# Tuning an antibody against a Campylobacter HicA toxin

The target is a HicA family toxin from a type II toxin-antitoxin system in Campylobacter. Its binding site combines a short strand, neighbouring helices with both hydrophobic and acidic side chains, and a tryptophan-bearing loop at the end of the chain.

Target sequence: MITKDNLKQVLENLGFKNKNENYVKTINNYTLLIDYKNQSINYPKEIKIHDKTTSNFSHPENFVVFECVHRLLEKGYKAEHLELEPKWNLGRDKKRW

Starting antibody Fv: VH: EVQLQQSGGELAKPGASVKMSCKSSGYTFTDYNMHWAKQAAGAGLEWIGYIDPEDGDTAYNAAFKGKATLAADKSSSTAYMAAAALTSEDSAVYYCARLSGGDGSYWGQGTTLTVSS VL: DVLMTQAPLTLPVSLGDQASISCRSSQAYISREGDFPLEWYLQKPGQSPALLIYKASNRASGVPDRFSGSGSGTDFTLKISRVEAEDLGVYYCFQRMETPYTFGGGTKLEIK

Predicted complex (target, then binder):
């Protein structure tokens, strides 16, 4: 759905501003940035990220996660209430899950 | 068949302590956590915590830390919950449960605790 | 603590109606994988809770296929395609995404 090839159009449709190959948008004082030079997705520091590979361009699903974060911030979720790629602490029950 | 058989109802005075039991059968007791939950009359369910009966490791809801103590006896396949410094707010039905998703979810029949009301 | 907010609190239905119950978490979980440890329980009058759904969408053994669960992240839904008398009682969602594990406040399914 979202790919490296269509990402720029998606960002423009979502209202990101391009400055020197950095696509930037600020939502409620949280800044989302797509850095094409370093091929990285820069999330607000308040978002808890359990697996930093969600921030690279290597996997198209990373752009889907990014679009979801954008949508939740637009809905008014606080960045400190967002967690990316959580690991579930189920203890012994995890093997049956 | 998996069964969780809980001990009988309790009537207690304020300030007392109680200990209730949950005897399991039909599965290997040490393979699963035992969870406990509270349900006051007319109210919803509240998770208390769990114990891993293999090593005694526990996790508690902070609201019950200091109130509830979970224990397990491997030799009798029995889990226990003790509650201390009882007040009328502790009056409820208490459930033990094996919460294992695709391996099944099994609940005891509940133990009713009434504190001098 | 993660707050699970159920809606509606009371759901009056006629037998044979479709019913829909929502459960929303105060914490948003975004994952490239979709295995959310979210469960649905039914407590019939005078009974212990019984598992209906685990992993948000998997029916427990013996649960009729008129029950379905869906959702991810923050919003989870239980649907009953045709309500039967045996379905009456209180429905709880239960999250095991982080400790303390928490139940929703419950939804009472009852006859109009």
């Amino acid at each position: 759905m979202i790919t490296k090839d269509n990402l720029k159009q998606v960002l423009e449709n979502l209202g990101f501003k391009n400055k020197n190959e950095n696509y930037v948008k600020t939502i409620n004082n949280y800044t989302l940035l797509i850095d094409y030079k370093n091929q990285s997705i820069n999330y607000p520091k308040e978002i808890k990220i359990h697996d930093k590979t969600t921030s690279n361009f290597s996997h198209p699903e990373n752009f889907v996660v990014f679009e979801c974060v954008h949508r939740l911030l637009e809905k008014g979720y606080k960045a400190e209430h967002l967690e990316l790629e959580p690991k579930w602490n189920l203890g012994r029950d995890k093997k049956r899950w | 068949e998996v069964q969780l058989q809980q001990s009988g109802g309790e009537l207690a005075k304020p300030g007392a302590s109680v200990k209730m039991s949950c005897k399991s059968s039909g599965y290997t007791f040490t393979d699963y956590n035992m969870h406990w939950a509270k349900q006051a009359a007319g109210a919803g369910l509240e998770w208390i915590g769990y114990i891993d009966p293999e090593d005694g490791d526990t996790a508690y809801n902070a609201a019950f830390k200091g109130k509830a103590t979970l224990a397990a006896d491997k030799s009798s396949s029995t889990a226990y919950m003790a509650a201390a410094a009882l007040t009328s707010e502790d009056s409820a039905v208490y459930y033990c449960a094996r919460l294992s998703g695709g391996d099944g979810s099994y609940w005891g029949q509940g133990t009713t605790l009434t504190v001098s009301s | 603590d993660v707050l699970m907010t159920q809606a509606p609190l009371t759901l009056p239905v006629s037998l044979g109606d479709q019913a829909s119950i929502s459960c929303r978490s105060s914490q948003a979980y975004i994952s490239r994988e979709g295995d959310f440890p979210l469960e649905w329980y039914l407590q019939k009058p005078g009974q212990s809770p019984a598992l209906l759904i685990y992993k948000a969408s998997n029916r427990a053994s013996g649960v009729p296929d008129r029950f379905s669960g869906s959702g991810s992240g923050t919003d989870f839904t239980l649907k009953i395609s045709r309500v039967e008398a045996e379905d009456l009682g209180v429905y709880y969602c239960f999250q095991r995404m982080e400790t303390p594990y928490t139940f929703g406040g419950g939804t009472k399914l009852e006859i109009k």

Antibody residues are marked HC (heavy chain) or LC (light chain) and numbered sequentially along each chain; unmarked residues are the target's. All structures and binding outcomes here were computed, not measured.

In the starting model, CDR-L1 ran along the target's strand, with LC Ile30 against the helices and LC Arg32 between Asp51 and Glu85. Each design was made from the running best and compared with it.

## Design 1

With LC Asp35 to Leu and LC Arg96 to Ser, predicted binding appeared diminished. LC Asp35, in CDR-L1, had made a backbone hydrogen bond to Trp88. LC Arg96, in CDR-L3, had touched Leu90 and Trp97 and formed a salt bridge with Asp93. Serine lacks that reach and charge, but no reliable pose emerged, and either mutation could have been responsible.

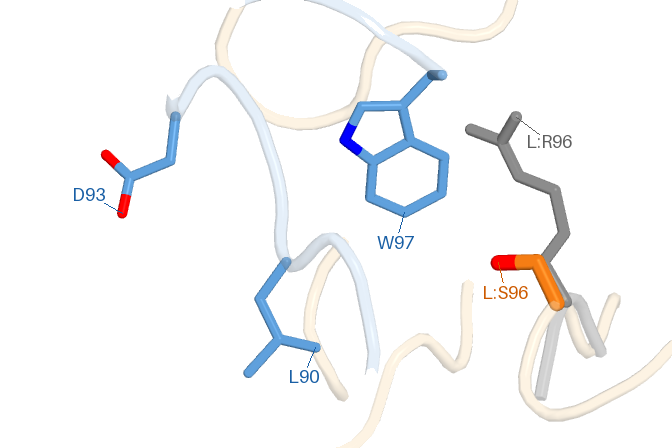
LC Arg96 to Ser near Leu90, Asp93 and Trp97, with the old side chain gray, the new one orange and target residues blue. Only one of the repeated predictions is pictured each time, with dashes for its possible hydrogen bonds; the description keeps to bonds found in a majority of the models.

## Design 2

After HC His35 to Asn and LC Asp35 to Ile, the complex was predicted to form less readily. HC His35, in CDR-H1, had hydrogen-bonded to Asp93, which the shorter asparagine might not reach. The model again settled on no dependable pose, and both mutations were dropped.

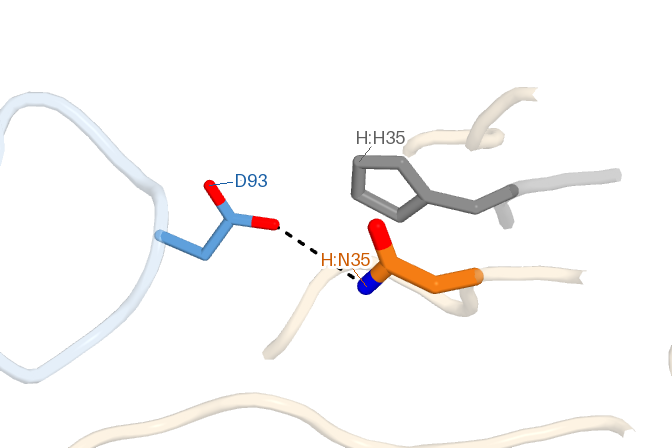
HC His35 to Asn beside Asp93.

## Design 3

For LC Gln27 to His with LC Glu98 to His, the binding prediction improved on the running best. LC His27 kept glutamine's contact with His81 but lost its hydrogen bond to Glu83. LC Glu98 had sat close to that same acidic Glu83, whereas LC His98 made no lasting contact. Relief of charge repulsion is a plausible, unisolated explanation. Both mutations were carried forward.

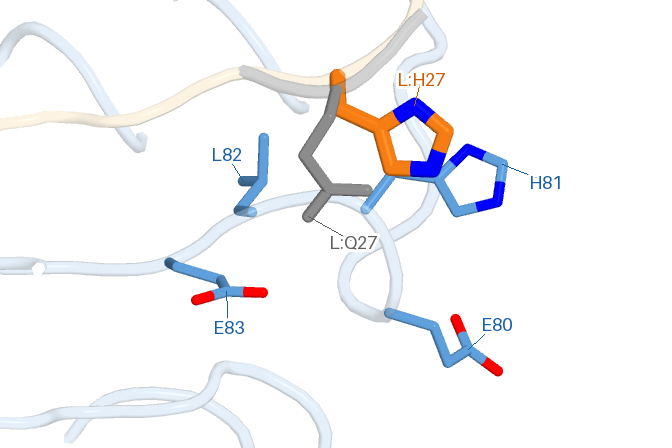
LC Gln27 to His near His81, Leu82 and Glu83.

## Design 4

In the presence of LC Tyr29 to Phe and LC Tyr101 to Val, predicted binding fell sharply. LC Tyr29 had rested against Glu83, Pro86 and Trp88, while LC Tyr101, in CDR-L3, had hydrogen-bonded to the Asn89 backbone. Both swaps removed a hydroxyl, and valine also gave up the ring. Without a trustworthy pose, their effects could not be separated.

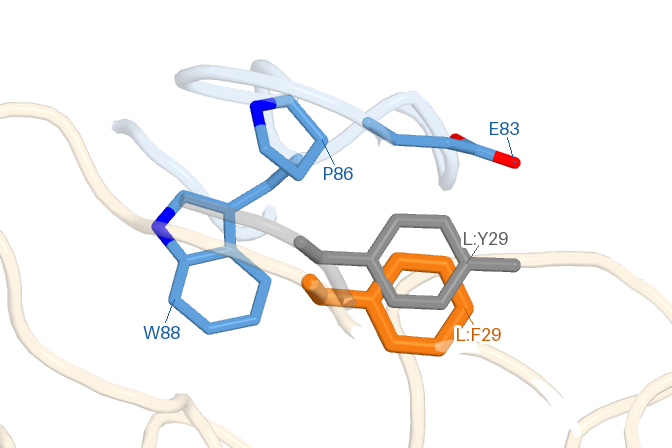
LC Tyr29 to Phe near Glu83, Pro86 and Trp88.

## Design 5

Once the binder took on HC Leu99 to Pro, LC Tyr29 to Phe and LC Phe36 to Gly, the complex was expected to form more readily. The pose shifted. In CDR-H3, HC Pro99 met Gly91, where leucine had only grazed Asp93. LC Phe29 retained just Glu83, and LC Gly36 gave up most of the contact with Trp88.

Proline stiffens a loop and glycine loosens one, so the loops may have seated differently. All three mutations were kept, with the credit shared.

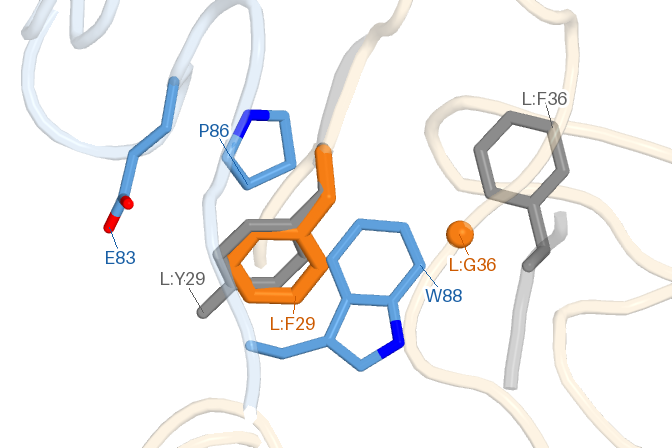
LC Tyr29 to Phe and LC Phe36 to Gly near Glu83, Pro86 and Trp88.

## Design 6

HC Asn33 to Val with HC Gly101 to Asp drew a much weaker binding prediction than the running best. HC Val33 gained contact with Asp93, and HC Asp101 formed a salt bridge with the target's Arg96, where glycine had brushed Leu90 and Arg92. Meanwhile, HC Asp52 lost its bridge to Lys94, and LC Ala28 left Leu82. New charge pairing evidently did not guarantee a better interface.

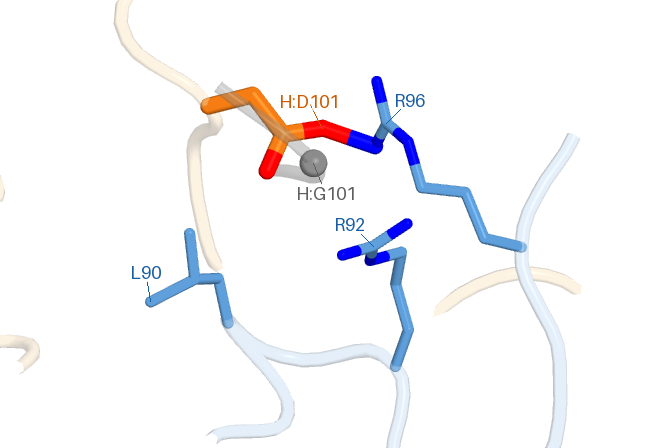
HC Gly101 to Asp near the target's Leu90, Arg92 and Arg96.

## Design 7

With LC Glu33 to Asn, predicted binding appeared enhanced. Neither side chain at this CDR-L1 position held on to the target. LC Ser31 gained contact with Glu85, while a salt bridge and some Trp88 packing disappeared elsewhere. Shedding negative charge near an acidic patch may have helped, though the contacts did not establish that. The mutation stayed.

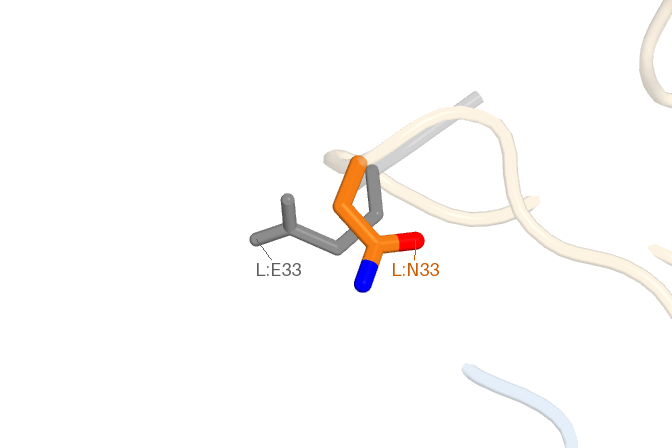
LC Glu33 to Asn, with no target residue close enough to show.

## Design 8

After HC Asp52 to Glu and LC Asp35 to Asn, the complex was expected to form less readily. In CDR-H2, HC Asp52 had formed a salt bridge with Arg92; the longer glutamate merely skimmed Asn89, suggesting that matching charge was not enough. LC Asn35, like aspartate, hardly met Trp88. CDR-H3 also lost contacts with Gly91.

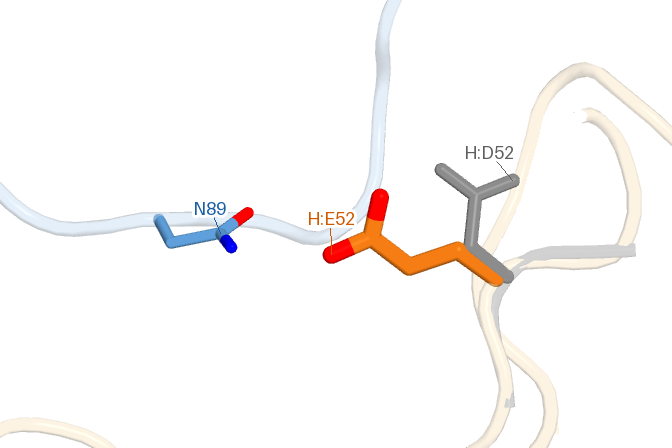
HC Asp52 to Glu near Asn89, with the old binder overlaid on the new pose.

## Design 9

For HC Gly102 to Leu with HC Gly104 to Ala, the binding prediction was about level with the running best. In CDR-H3, HC Leu102 turned a glancing contact with Leu90 into hydrophobic packing, while HC position 104 stayed clear of the target. HC Pro99 lost Gly91, perhaps offsetting the gain. Neither mutation was kept.

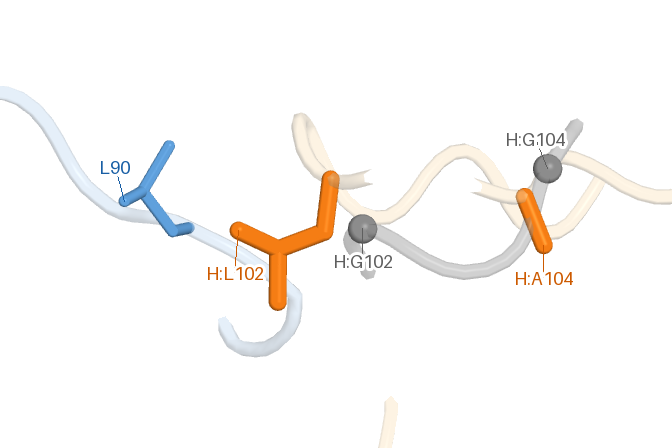
HC Gly102 to Leu and HC Gly104 to Ala, shown with Leu90.

## Design 10

In the presence of HC Gly102 to Leu and LC Asp35 to Asn, predicted binding was greatly diminished. This time HC Leu102 lay against Trp97, LC Asn35 only grazed Trp88, and the heavy chain lost contacts with Gly91. Since the leucine had been tolerated in design 9, suspicion fell on LC Asn35, although it was never tried alone.

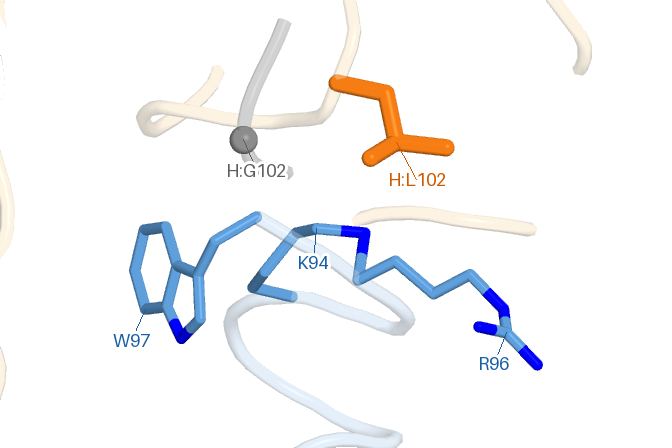
HC Gly102 to Leu near the target's Lys94, Arg96 and Trp97, with the old binder overlaid on the new pose.

## Design 11

When the binder underwent LC Tyr101 to Val alone, the complex was predicted to form less readily. The tyrosine had by then only skimmed Asp93, and valine just brushed Trp97. The heavy chain traded Gly91 for Lys94 and Lys95. The large ring may have helped position the target's loop indirectly, which would also fit design 4.

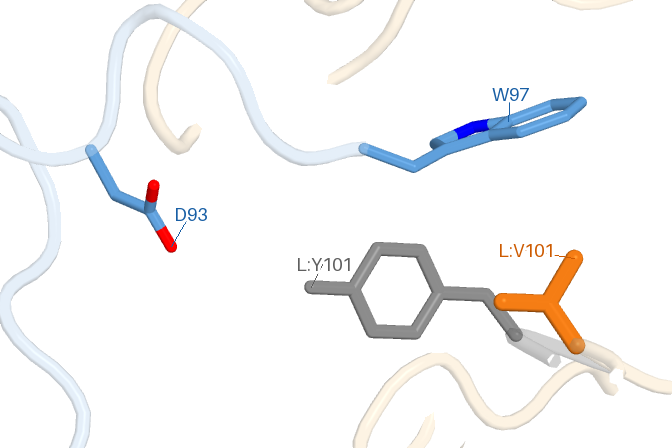
LC Tyr101 to Val near Asp93 and Trp97.

## Design 12

HC Glu54 to Asp with LC Ile30 to Leu left predicted binding far below the running best. HC Asp54, in CDR-H2, gained only a faint contact with Arg92. LC Leu30 preserved the backbone hydrogen bonds to Glu83 and Glu85 and the packing against Val65 and Leu84, but lost Cys68 and Leu72. Isoleucine's branching probably suited this hydrophobic patch better, though the two mutations were not separated.

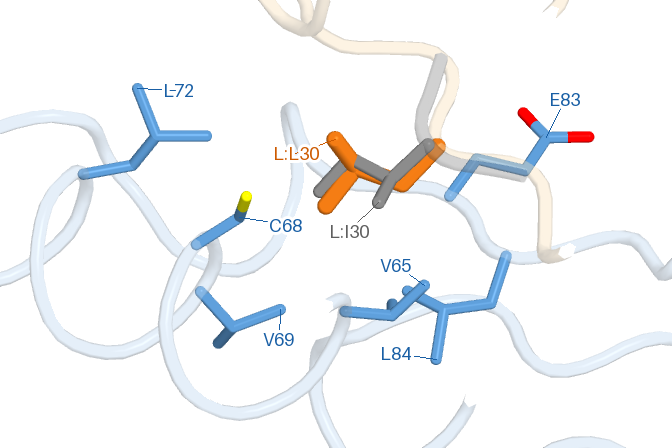
LC Ile30 to Leu among Val65, Cys68, Leu72 and Leu84.

## Design 13

With HC Gly104 to Ala alone, predicted binding appeared essentially unaffected. Neither residue engaged the target, and contacts lost elsewhere with Gly91 and Pro86 carried no clear cost. The added methyl group seemed tolerated but was not carried forward.

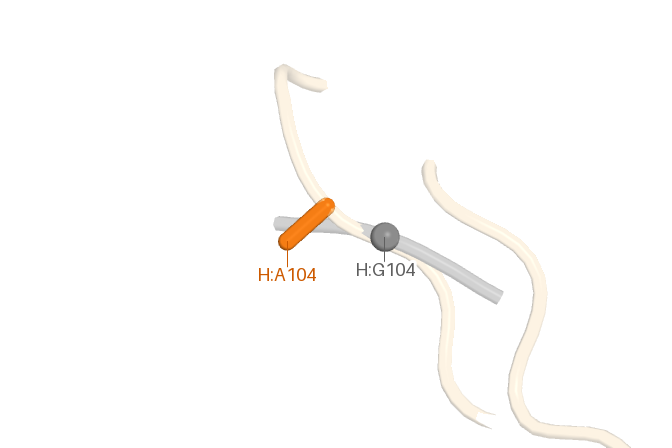
HC Gly104 to Ala, with no target residue close enough to show.

## Design 14

After LC Ala56 to Val, the complex was expected to form more readily. This CDR-L2 position made no stable target contact with either side chain. Valine might have steadied nearby antibody loops, but the contacts offered no explanation. This design became the running best.

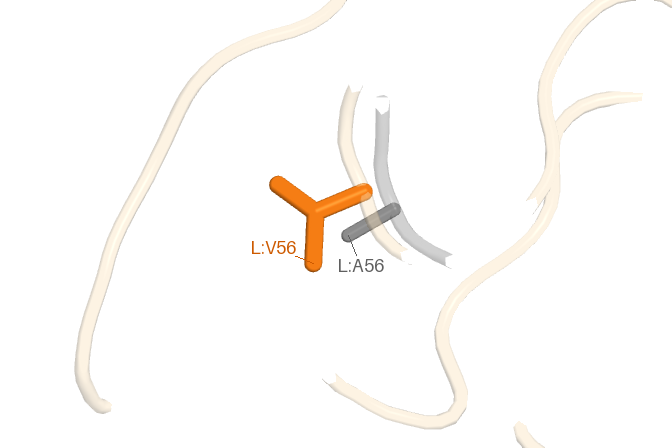
LC Ala56 to Val, with no target residue close enough to show.

## Design 15

For LC Ala28 to Leu, the binding prediction was far weaker than for the running best. Alanine had tucked against Leu82 while its backbone hydrogen-bonded to His81 and Glu83. No convincing pose was found with leucine, whose bulk probably crowded this close backbone pairing.

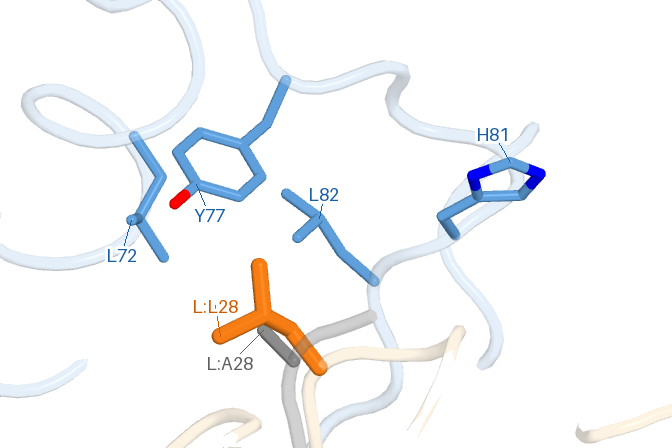
LC Ala28 to Leu near Leu72, Tyr77, His81 and Leu82.

## Design 16

In the presence of HC Tyr32 to Arg, HC Asn33 to Gln and LC Arg32 to Tyr, predicted binding dropped steeply. In CDR-H1, HC Arg32 reached Asp93 and HC Gln33 packed against Gly91, replacing marginal contacts. LC Tyr32 touched Glu61 and Val64 but lost arginine's salt bridges to Asp51 and Glu85 and its hydrogen bond to Thr53. A neutral ring in this acidic patch was the likeliest cause, though it was not isolated.

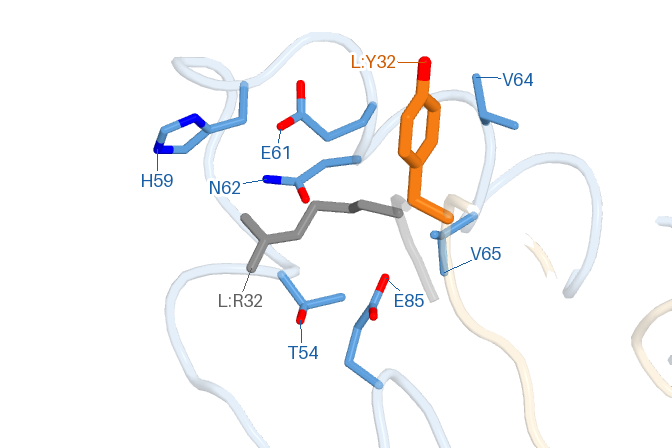
LC Arg32 to Tyr near Glu61, Val64 and Glu85.

## Design 17

With the single mutation LC Arg96 to Ser, the complex was predicted to form less readily. Arginine had lain against Trp88 and Leu90 and hydrogen-bonded to the Asn89 backbone. Serine touched only Trp97, and the pose shifted. Consistent with design 1, this position seemed to need a long side chain to hold the target's loop.

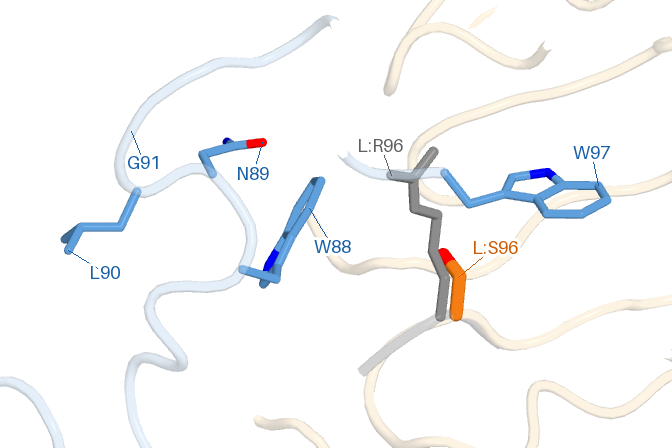
LC Arg96 to Ser near Trp88, Asn89, Leu90 and Trp97.

## What this target wants

The best was design 14, with a confidently modelled interface and far better predicted binding than the start. It carried HC Leu99 to Pro, LC Gln27 to His, LC Tyr29 to Phe, LC Glu33 to Asn, LC Phe36 to Gly, LC Ala56 to Val and LC Glu98 to His.

Final sequence: VH: EVQLQQSGGELAKPGASVKMSCKSSGYTFTDYNMHWAKQAAGAGLEWIGYIDPEDGDTAYNAAFKGKATLAADKSSSTAYMAAAALTSEDSAVYYCARPSGGDGSYWGQGTTLTVSS VL: DVLMTQAPLTLPVSLGDQASISCRSSHAFISRNGDGPLEWYLQKPGQSPALLIYKVSNRASGVPDRFSGSGSGTDFTLKISRVEAEDLGVYYCFQRMHTPYTFGGGTKLEIK

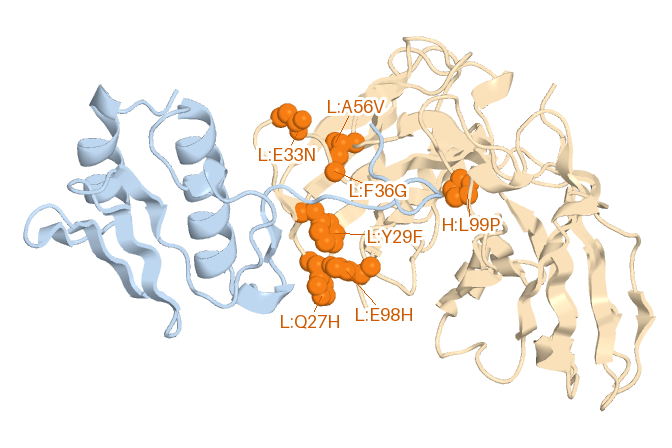
The final complex, with the target pale blue, the binder pale orange and side chains that differ from the start as orange spheres.

The predictions favor an interface carried by the light chain. CDR-L1 paired with the target's strand, using a small residue at LC 28, an aromatic ring at LC 29 against Glu83 and Pro86, and isoleucine at LC 30 against Val65, Cys68 and Leu84. Arginine suited both LC 32, between Asp51 and Glu85, and LC 96, along Trp88 to Leu90.

They also favor keeping tyrosine at LC 101, valine at LC 56, and uncharged residues at LC 33 and LC 98, where histidine ultimately hydrogen-bonded to Glu83. They argue against bulk at LC 28, shortening LC Arg96 and, less certainly, replacing LC Ile30, LC Arg32 or LC Asp35. Extra heavy-chain contacts with the target's terminal loop did not reliably improve predicted binding.